Mutations in an antibody Fv against a bacterial thioredoxin family protein

The target is a bacterial thioredoxin family protein with the sequence: MLKIQVVGSGCPSCQKLEAVCREIVSENQMEAEIEKITDFHQFADLGILLTPGLLINGKVASMGKIPVKATIKSWLDAANQ

The starting Fv, numbered sequentially along each chain, is: VH: QVQLVQSGAEVKKPGASVKVSCKASGYTFTDHDINWMRQAPGQGLEWMGWIYVELSKTTYADKFQGRVTFTLDTSISTAYMELSRLRSDDTAVYYCARTGGEDEYFGAFDIWGQGTLVTVSS VL: DVVMTQSPLSLPVTLGQPASISCRSSQSFPPLIWRQHLHWYLQKPGQSPQLLIYEASKRASGVPDRFSGSGSGTDFTLKISRVEAEDVGVYYCMQDVQSPITFGQGTKLEIK

Predicted structure:
């Protein structure tokens, strides 16, 4: 099961990143958990210095941007092996 | 030369609907999202919601939920805002604006349309 | 919702003098090492808004260096070091720290 963490203050950009992740998981019928982390006291411990942040299986995949959908899918495919 | 060009002014009766267009040029339409704002005469700016252009996903401010619809025609790089069941207090200038890109102006509205006056007269 | 409160709402200024506009949020923004979700716009008479300052302190392209932004947490300030006639209009702060996006009430800058 994939663990996907979307890190941010609940901002529009963070909601956009979450929406992209949910669409990829749904479209590809992936077994995944998507968690939103909004407590900024946790961000540094997770390795996130710029929001929105994305972690896949506990590893930082990106921060400070919303990667294109195809790139996120590629990362999720690789992590799901 | 990046710009958003909106449709012209509209006069409507209470209970009608209005659809405002916002045509983008000078950039790749799917790279930026579109936000909609309005400004009643002599008043401040009010955010109505946004559309994530790449996925056609919408978020509406609660005040407008159930009355507003954002749509796209990506073949002509155009966004639309439709507001239904108009009331006189919907009289305002309606603006579209794009959200800045990942590398610059992230989160800010860097390009705005010229505005569309919608007058709802009873 | 995050409420943005501007002061003053009306700001008459003599040409060539400094001006300062305050914007206060009802919720604290992330620390300085994270992106500041506070932006400033100018709406000149008869025009649509234009971006002046993004991320609290960064000037948008083409914005003169007499405009500066500062602040963090709940308190943000826009300063104009020397007001010019072209600076007349209504200034808005905007937050995108969380949805819904909200604006301050506006500060009308006028030459007296």
């Amino acid at each position: 099961m994939l663990k996907i963490q979307v890190v941010g203050s609940g901002c529009p950009s963070c909601q956009k990143l979450e929406a992209v992740c949910r669409e990829i998981v749904s479209e590809n019928q992936m077994e995944a958990e998507i968690e939103k982390i909004t407590d900024f006291h946790q961000f540094a411990d997770l390795g996130i210095l710029l929001t929105p942040g994305l972690l896949i299986n506990g590893k930082v995949a990106s921060m400070g941007k919303i990667p294109v959908k195809a790139t996120i899918k590629s990362w999720l495919d690789a992590a799901n092996q | 030369q990046v710009q958003l060009v909106q449709s012209g002014a509209e006069v409507k009766k209470p209970g009608a609907s209005v659809k405002v267009s916002c045509k983008a040029s000078g950039y790749t339409f799917t790279d930026h999202d579109i936000n909609w704002m309005r400004q009643a005469p002599g008043q401040g700016l009010e955010w109505m919601g946004w559309i994530y252009v790449e996925l056609s996903k919408t978020t509406y401010a609660d005040k407008f939920q159930g009355r507003v619809t954002f749509t796209l025609d990506t073949s002509i790089s155009t966004a639309y805002m439709e507001l239904s069941r108009l009331r006189s207090d919907d009289t305002a200038v309606y603006y579209c604006a794009r959200t800045g890109g990942e590398d610059e102006y992230f989160g800010a509205f860097d390009i705005w349309g010229q505005g569309t006056l919608v007058t709802v007269s009873s | 919702d995050v409420v943005m409160t501007q002061s003053p709402l009306s700001l008459p200024v003599t040409l060539g003098q400094p001006a300062s506009i305050s914007c206060r949020s009802s919720q604290s923004f992330p620390p300085l090492i994270w992106r500041q979700h506070l932006h400033w716009y100018l709406q000149k008479p008869g025009q649509s808004p234009q971006l002046l300052i993004y991320e609290a302190s960064k000037r948008a392209s083409g914005v003169p260096d007499r405009f500066s932004g500062s602040g963090s947490g709940t308190d943000f300030t826009l300063k104009i070091s020397r007001v010019e006639a072209e600076d007349v209009g209504v200034y808005y702060c905007m937050q995108d720290v969380q949805s819904p996006i909200t604006f301050g009430q506006g500060t009308k800058l006028e030459i007296k």

All structures and outcomes described here come from computation, and none has been measured experimentally.

Computationally, the binder carrying VL p.Phe29Tyr binds far more favorably than the starting design. Phe29 in CDR-L1 has no stable contact with the target, whereas Tyr29 rests against target Ser9 and Phe40. The surrounding loop also adjusts: VL Ile33 gains target Phe43 and Thr51, and VL Gln36 gains target Leu50, while VL Pro31, Trp34 and Arg35 give up contacts. The added hydroxyl may suit a site that is partly polar and partly aromatic, helping to seat the ring and its loop. This mutant becomes the parent, the best design so far and the basis for further mutation.

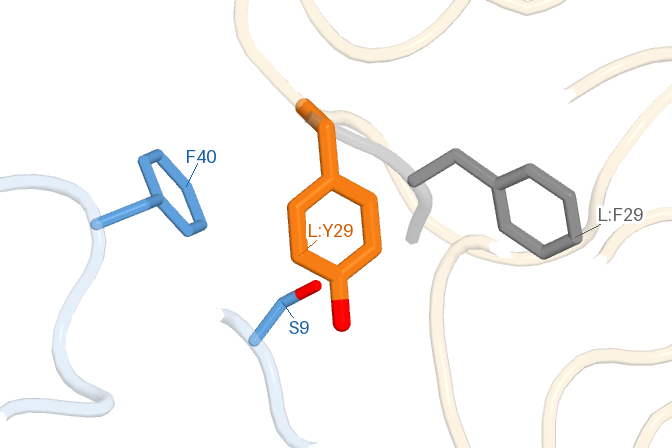
VL p.Phe29Tyr near target Ser9 and Phe40, with the old side chain in gray, the new one in orange and target residues in blue. Throughout, dashed lines are the polar contacts of just the one model drawn; a bond that most other predictions lack is treated as absent in the text.

For this binder, VL p.Ser99Tyr is predicted to hinder binding. Ser99 in CDR-L3 lies against target Pro12 and forms a main-chain hydrogen bond with target Gly10. Tyrosine keeps the proline contact and reaches target Gln15, but the hydrogen bond disappears. A bulky side chain probably keeps the two backbones from approaching closely. The parent is retained.

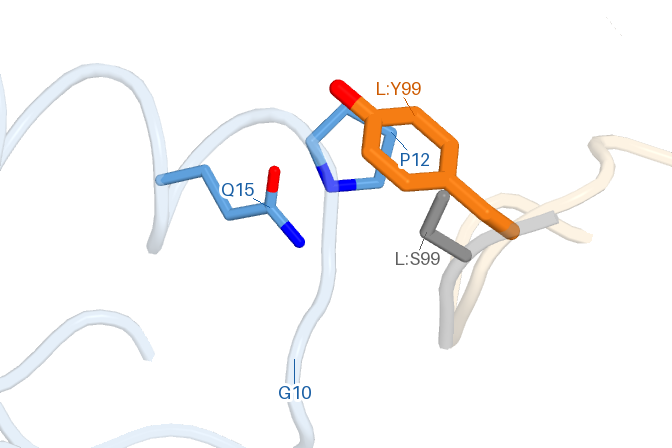
VL p.Ser99Tyr with target Gly10, Pro12 and Gln15.

In the model, VL p.Tyr29Phe combined with VL p.Val97Ile seems to hurt binding. Ile97 keeps the backbone hydrogen bond to target Ser9, adds packing there and bonds to the main chain of target Cys11. Phe29, however, loses the tyrosine's contacts with target Ser9 and Phe40, and VL Ile33 and Gln36 also lose contacts. Given the earlier single mutation at position 29, the reversion is the likely cause, although the effect of Ile97 alone is unknown. Neither mutation is kept.

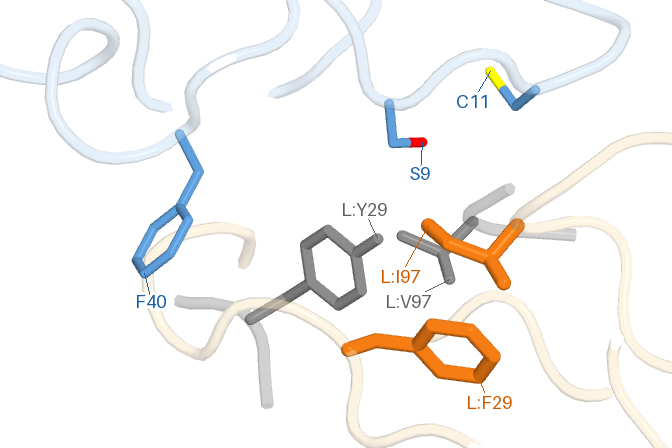
VL p.Tyr29Phe and p.Val97Ile with target Ser9, Cys11 and Phe40.

In the VH p.Tyr52Ile mutant, the binder's predicted hold on the target is stronger. Tyr52 in CDR-H2 spans Lys16, Ala19 and Val20 on a target helix. Ile52 contacts only the lysine, and nearby VH Leu55 now reaches target Ala19. The smaller aliphatic residue may let the loop fit the helix better, even though it covers less surface itself. This mutant becomes the parent.

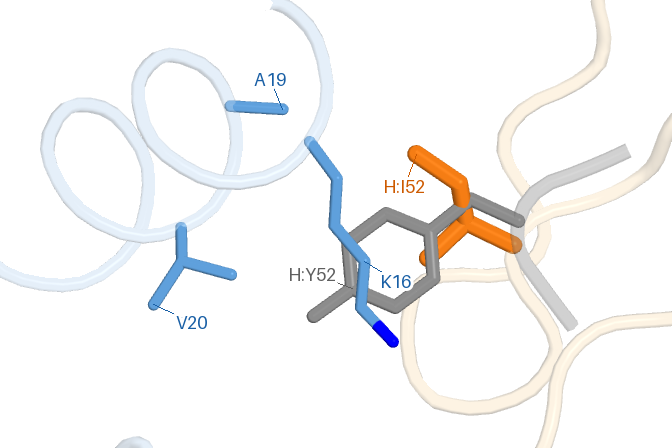
VH p.Tyr52Ile with target Lys16, Ala19 and Val20.

Relative to the parent, VL p.Tyr29Met together with VL p.Ser99Leu is predicted to disfavor complex formation. Methionine does not replace the tyrosine's contact with target Phe40. Leu99, like Tyr99 before it, touches target Pro12 and Gln15 but forfeits the backbone hydrogen bond to target Gly10. New packing by VL Trp34 and Asp96 appears insufficient to compensate. Either mutation could account for the decline, and both are discarded.

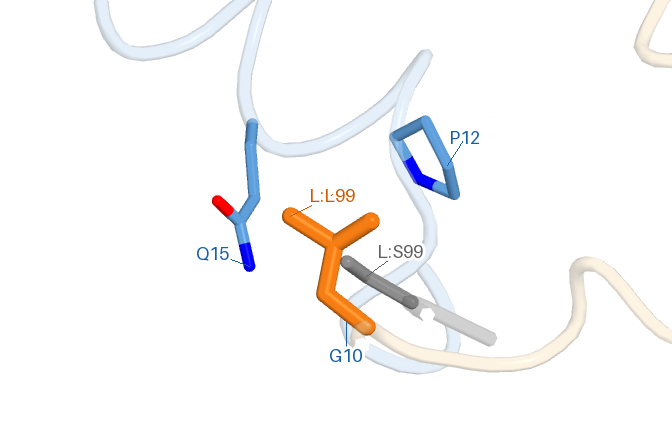
VL p.Ser99Leu with target Gly10, Pro12 and Gln15.

For predicted binding to the target, VL p.Asp96Arg is roughly neutral. Asp96 in CDR-L3 only grazes target Cys11 and Pro12, and arginine does much the same while also brushing target Ser13. VL His37 and Val97 lose their contacts with target Cys11 at little apparent cost. Tolerance of the reversal suggests that a negative charge is not required here. The parent keeps Asp96.

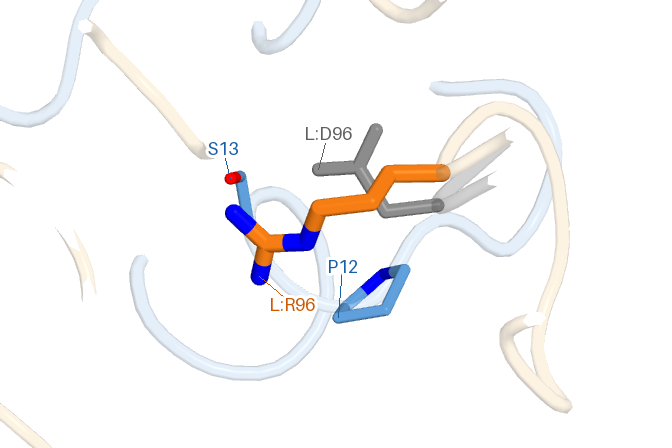
VL p.Asp96Arg with target Pro12 and Ser13.

Computationally, the binder carrying VH p.Phe106Arg binds comparably to the parent. The CDR-H3 phenylalanine sits among target Ser13, Pro52, Lys65 and Ile66. Arginine exchanges that packing for a hydrogen bond to the backbone of target Gly64, while VH Glu102 gains packing and a hydrogen bond at target Ile66. The new interactions plausibly offset the loss of the ring. The mutation is not carried forward.

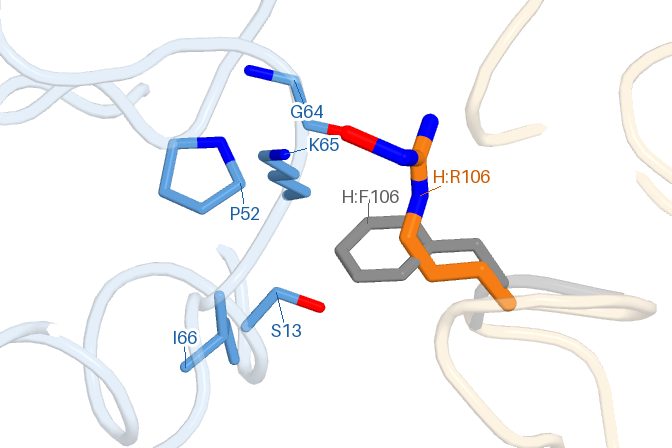
VH p.Phe106Arg with target Ser13, Pro52, Gly64, Lys65 and Ile66.

For this binder, VL p.Gln36Leu is expected to make little difference to binding. Both residues contact target Leu50. Leucine also reaches target Gly64, but its side chain cannot reproduce the glutamine's hydrogen bond to the backbone of target Thr51. VL His37 now bonds to that backbone, which may explain the even exchange. Gln36 stays.

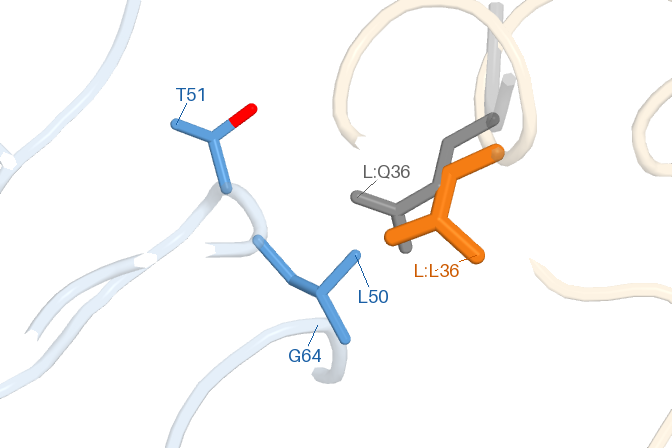
VL p.Gln36Leu with target Leu50, Thr51 and Gly64.

In the model, VL p.Leu32Val combined with VL p.Ile101Val seems to help binding. Both mutations shorten an aliphatic side chain. Residue 32 remains at the fringe of target Leu49 and Leu50, and residue 101 largely withdraws from target Pro12. The only gain is packing between VL Gln36 and target Thr51, so the contacts explain little, and neither mutation can be credited alone. The double mutant becomes the parent.

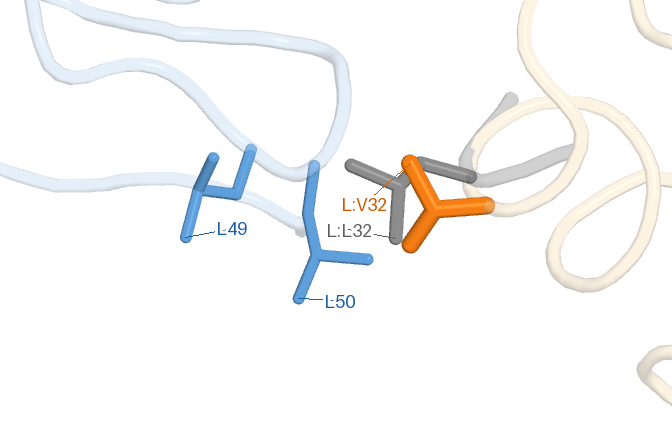
VL p.Leu32Val with target Leu49 and Leu50.

In the mutant with VL p.Val32Leu and VL p.Asp96Thr, the binder's modelled hold is essentially unchanged. Before and after, residue 32 only skims target Leu49 and Leu50, as residue 96 does target Cys11 and Pro12. The packing between VL Gln36 and target Thr51 is lost, which suggests it is not decisive, although opposing effects of the mutations cannot be excluded. The parent is retained.

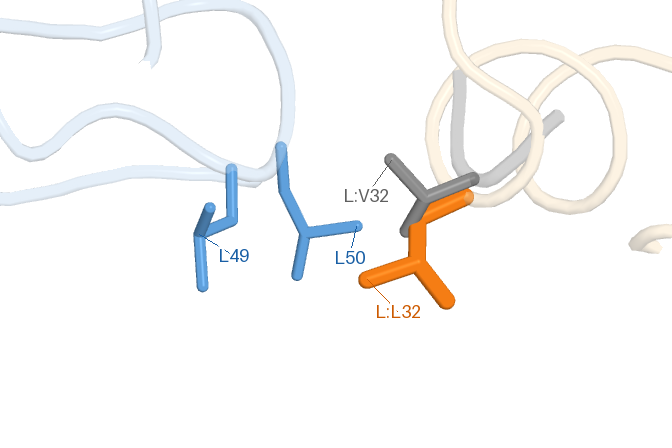
VL p.Val32Leu with target Leu49 and Leu50.

Relative to the parent, VL p.His37Ile is predicted to disfavor complex formation. His37 lies against target Cys11 and hydrogen-bonds to target Thr51, whereas isoleucine makes no lasting contact. VL Tyr29 also loses target Ser9, though VL Ile33 gains target Phe40. The flat, polar imidazole appears to offer a combination of fit and hydrogen bonding that a branched hydrocarbon cannot. His37 stays.

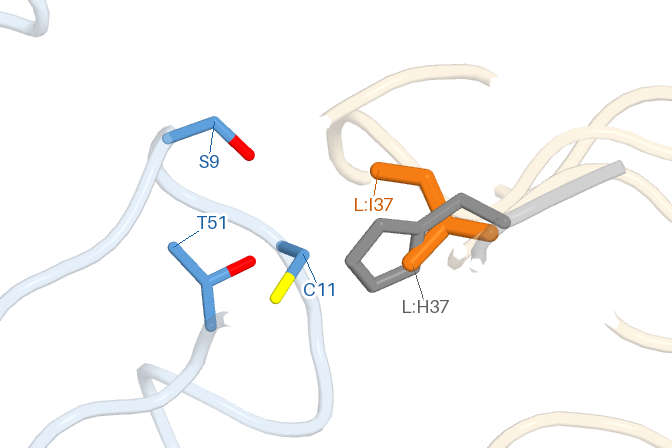
VL p.His37Ile with target Ser9, Cys11 and Thr51.

For predicted binding to the target, VL p.Val32Asn is about neutral. Asparagine replaces the valine's marginal contacts with a hydrogen bond to the backbone of target Leu49, while VL Gln36 loses its packing against target Thr51. A peripheral hydrogen bond may gain little over one made with water. The parent keeps Val32.

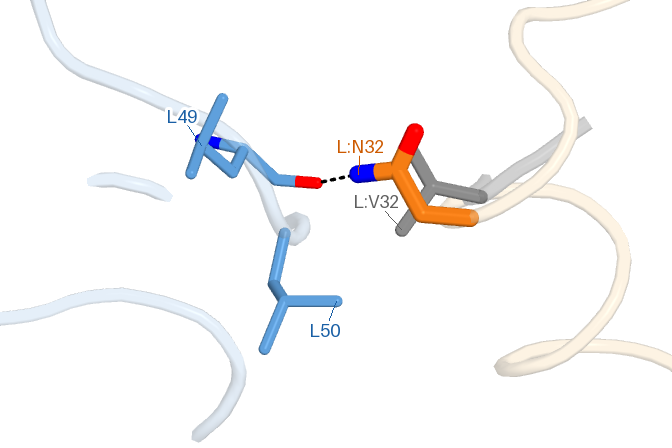
VL p.Val32Asn with target Leu49 and Leu50.

Computationally, the binder carrying VH p.Leu55Ser and VH p.Phe106His binds far less favorably than the parent. Leu55 covers Ala19, Val20 and Glu23 on the target helix, but serine scarcely reaches the glutamate. His106 maintains none of the phenylalanine's packing. In addition, VH Glu102 loses its packing against target Lys65, and VH Glu54 approaches the like-charged target Glu23. New contacts from VH Tyr105 to target Lys16 and Ile66 apparently cannot offset the loss of both hydrophobic patches. The share of each mutation is unresolved, and neither is kept.

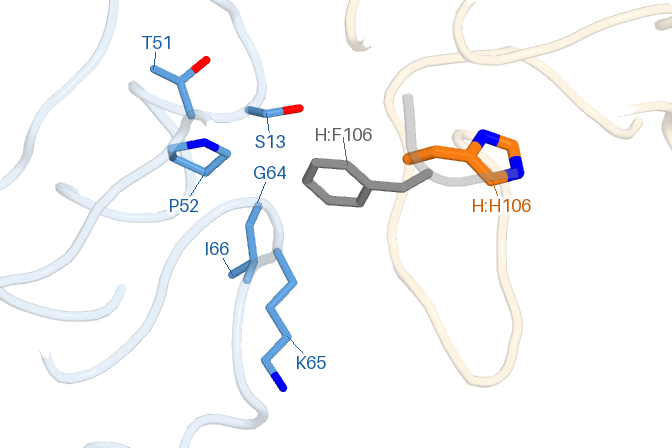
VH p.Phe106His with target Ser13, Thr51, Pro52, Gly64, Lys65 and Ile66.

For this binder, VL p.Asp96Ile is predicted to hinder binding severely. Isoleucine contacts target Pro12 more closely than aspartate does, while VL His37 loses target Cys11. That loss also occurs in the neutral Arg96 mutant, so the contacts do not explain the size of the effect. Since aspartate, arginine and, in a double mutant, threonine are tolerated, the position may need a polar group. The parent is retained.

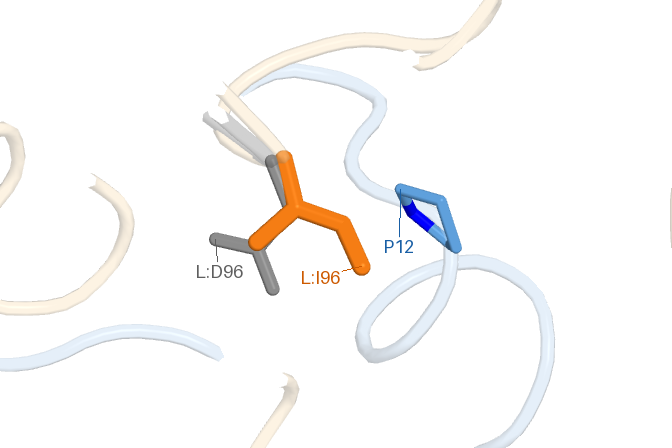
VL p.Asp96Ile with target Pro12.

In the model, VH p.Ile52Phe seems to hurt binding. Where isoleucine meets only target Lys16, phenylalanine extends to target Ala19 and Val20, as the original tyrosine does. Both aromatic residues fare worse than isoleucine, which points to the bulk or shape of the ring rather than the hydroxyl. Ile52 stays.

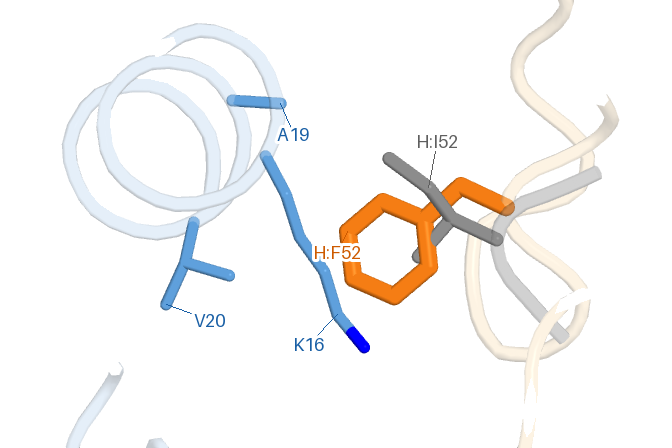
VH p.Ile52Phe with target Lys16, Ala19 and Val20.

The best design in the series carries VH p.Tyr52Ile with VL p.Phe29Tyr, p.Leu32Val and p.Ile101Val. It is predicted to bind far better than the starting Fv, and its interface is modelled with confidence.

Its sequence is: VH: QVQLVQSGAEVKKPGASVKVSCKASGYTFTDHDINWMRQAPGQGLEWMGWIIVELSKTTYADKFQGRVTFTLDTSISTAYMELSRLRSDDTAVYYCARTGGEDEYFGAFDIWGQGTLVTVSS VL: DVVMTQSPLSLPVTLGQPASISCRSSQSYPPVIWRQHLHWYLQKPGQSPQLLIYEASKRASGVPDRFSGSGSGTDFTLKISRVEAEDVGVYYCMQDVQSPVTFGQGTKLEIK

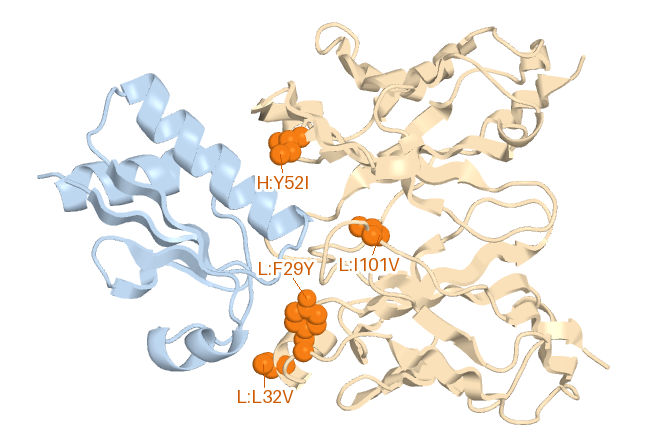
The whole final complex, with the target in pale blue, the binder in pale orange and side chains that differ from the start as orange spheres.

Overall, the predictions favor a binder that meets the target's loops with hydrogen bonds and close packing. In VL, this means tyrosine at position 29 against target Ser9 and Phe40, and histidine at 37 against target Cys11 and Thr51. VL Val97 and a small residue, serine, at VL 99 pair with the backbone of target Cys11 and Gly10, respectively. VL positions 32 and 36 accept polar or aliphatic residues, and the valines at VL 32 and 101 are favored as a pair.

In VH, the favored design covers the target helix from Lys16 to Glu23 with aliphatic Ile52 and Leu55, and places Trp50 against target Pro12 and Lys16. VH Asp33 and Glu102 form salt bridges with target Lys16 and Lys65, although no mutant probes these acids or the tryptophan directly. VH 106 can either pack as phenylalanine or hydrogen-bond as arginine. The predictions argue against aromatic residues at VH 52, bulk at VL 99, isoleucine at VL 37 or 96, phenylalanine at VL 29, and the combination of serine at VH 55 with histidine at VH 106.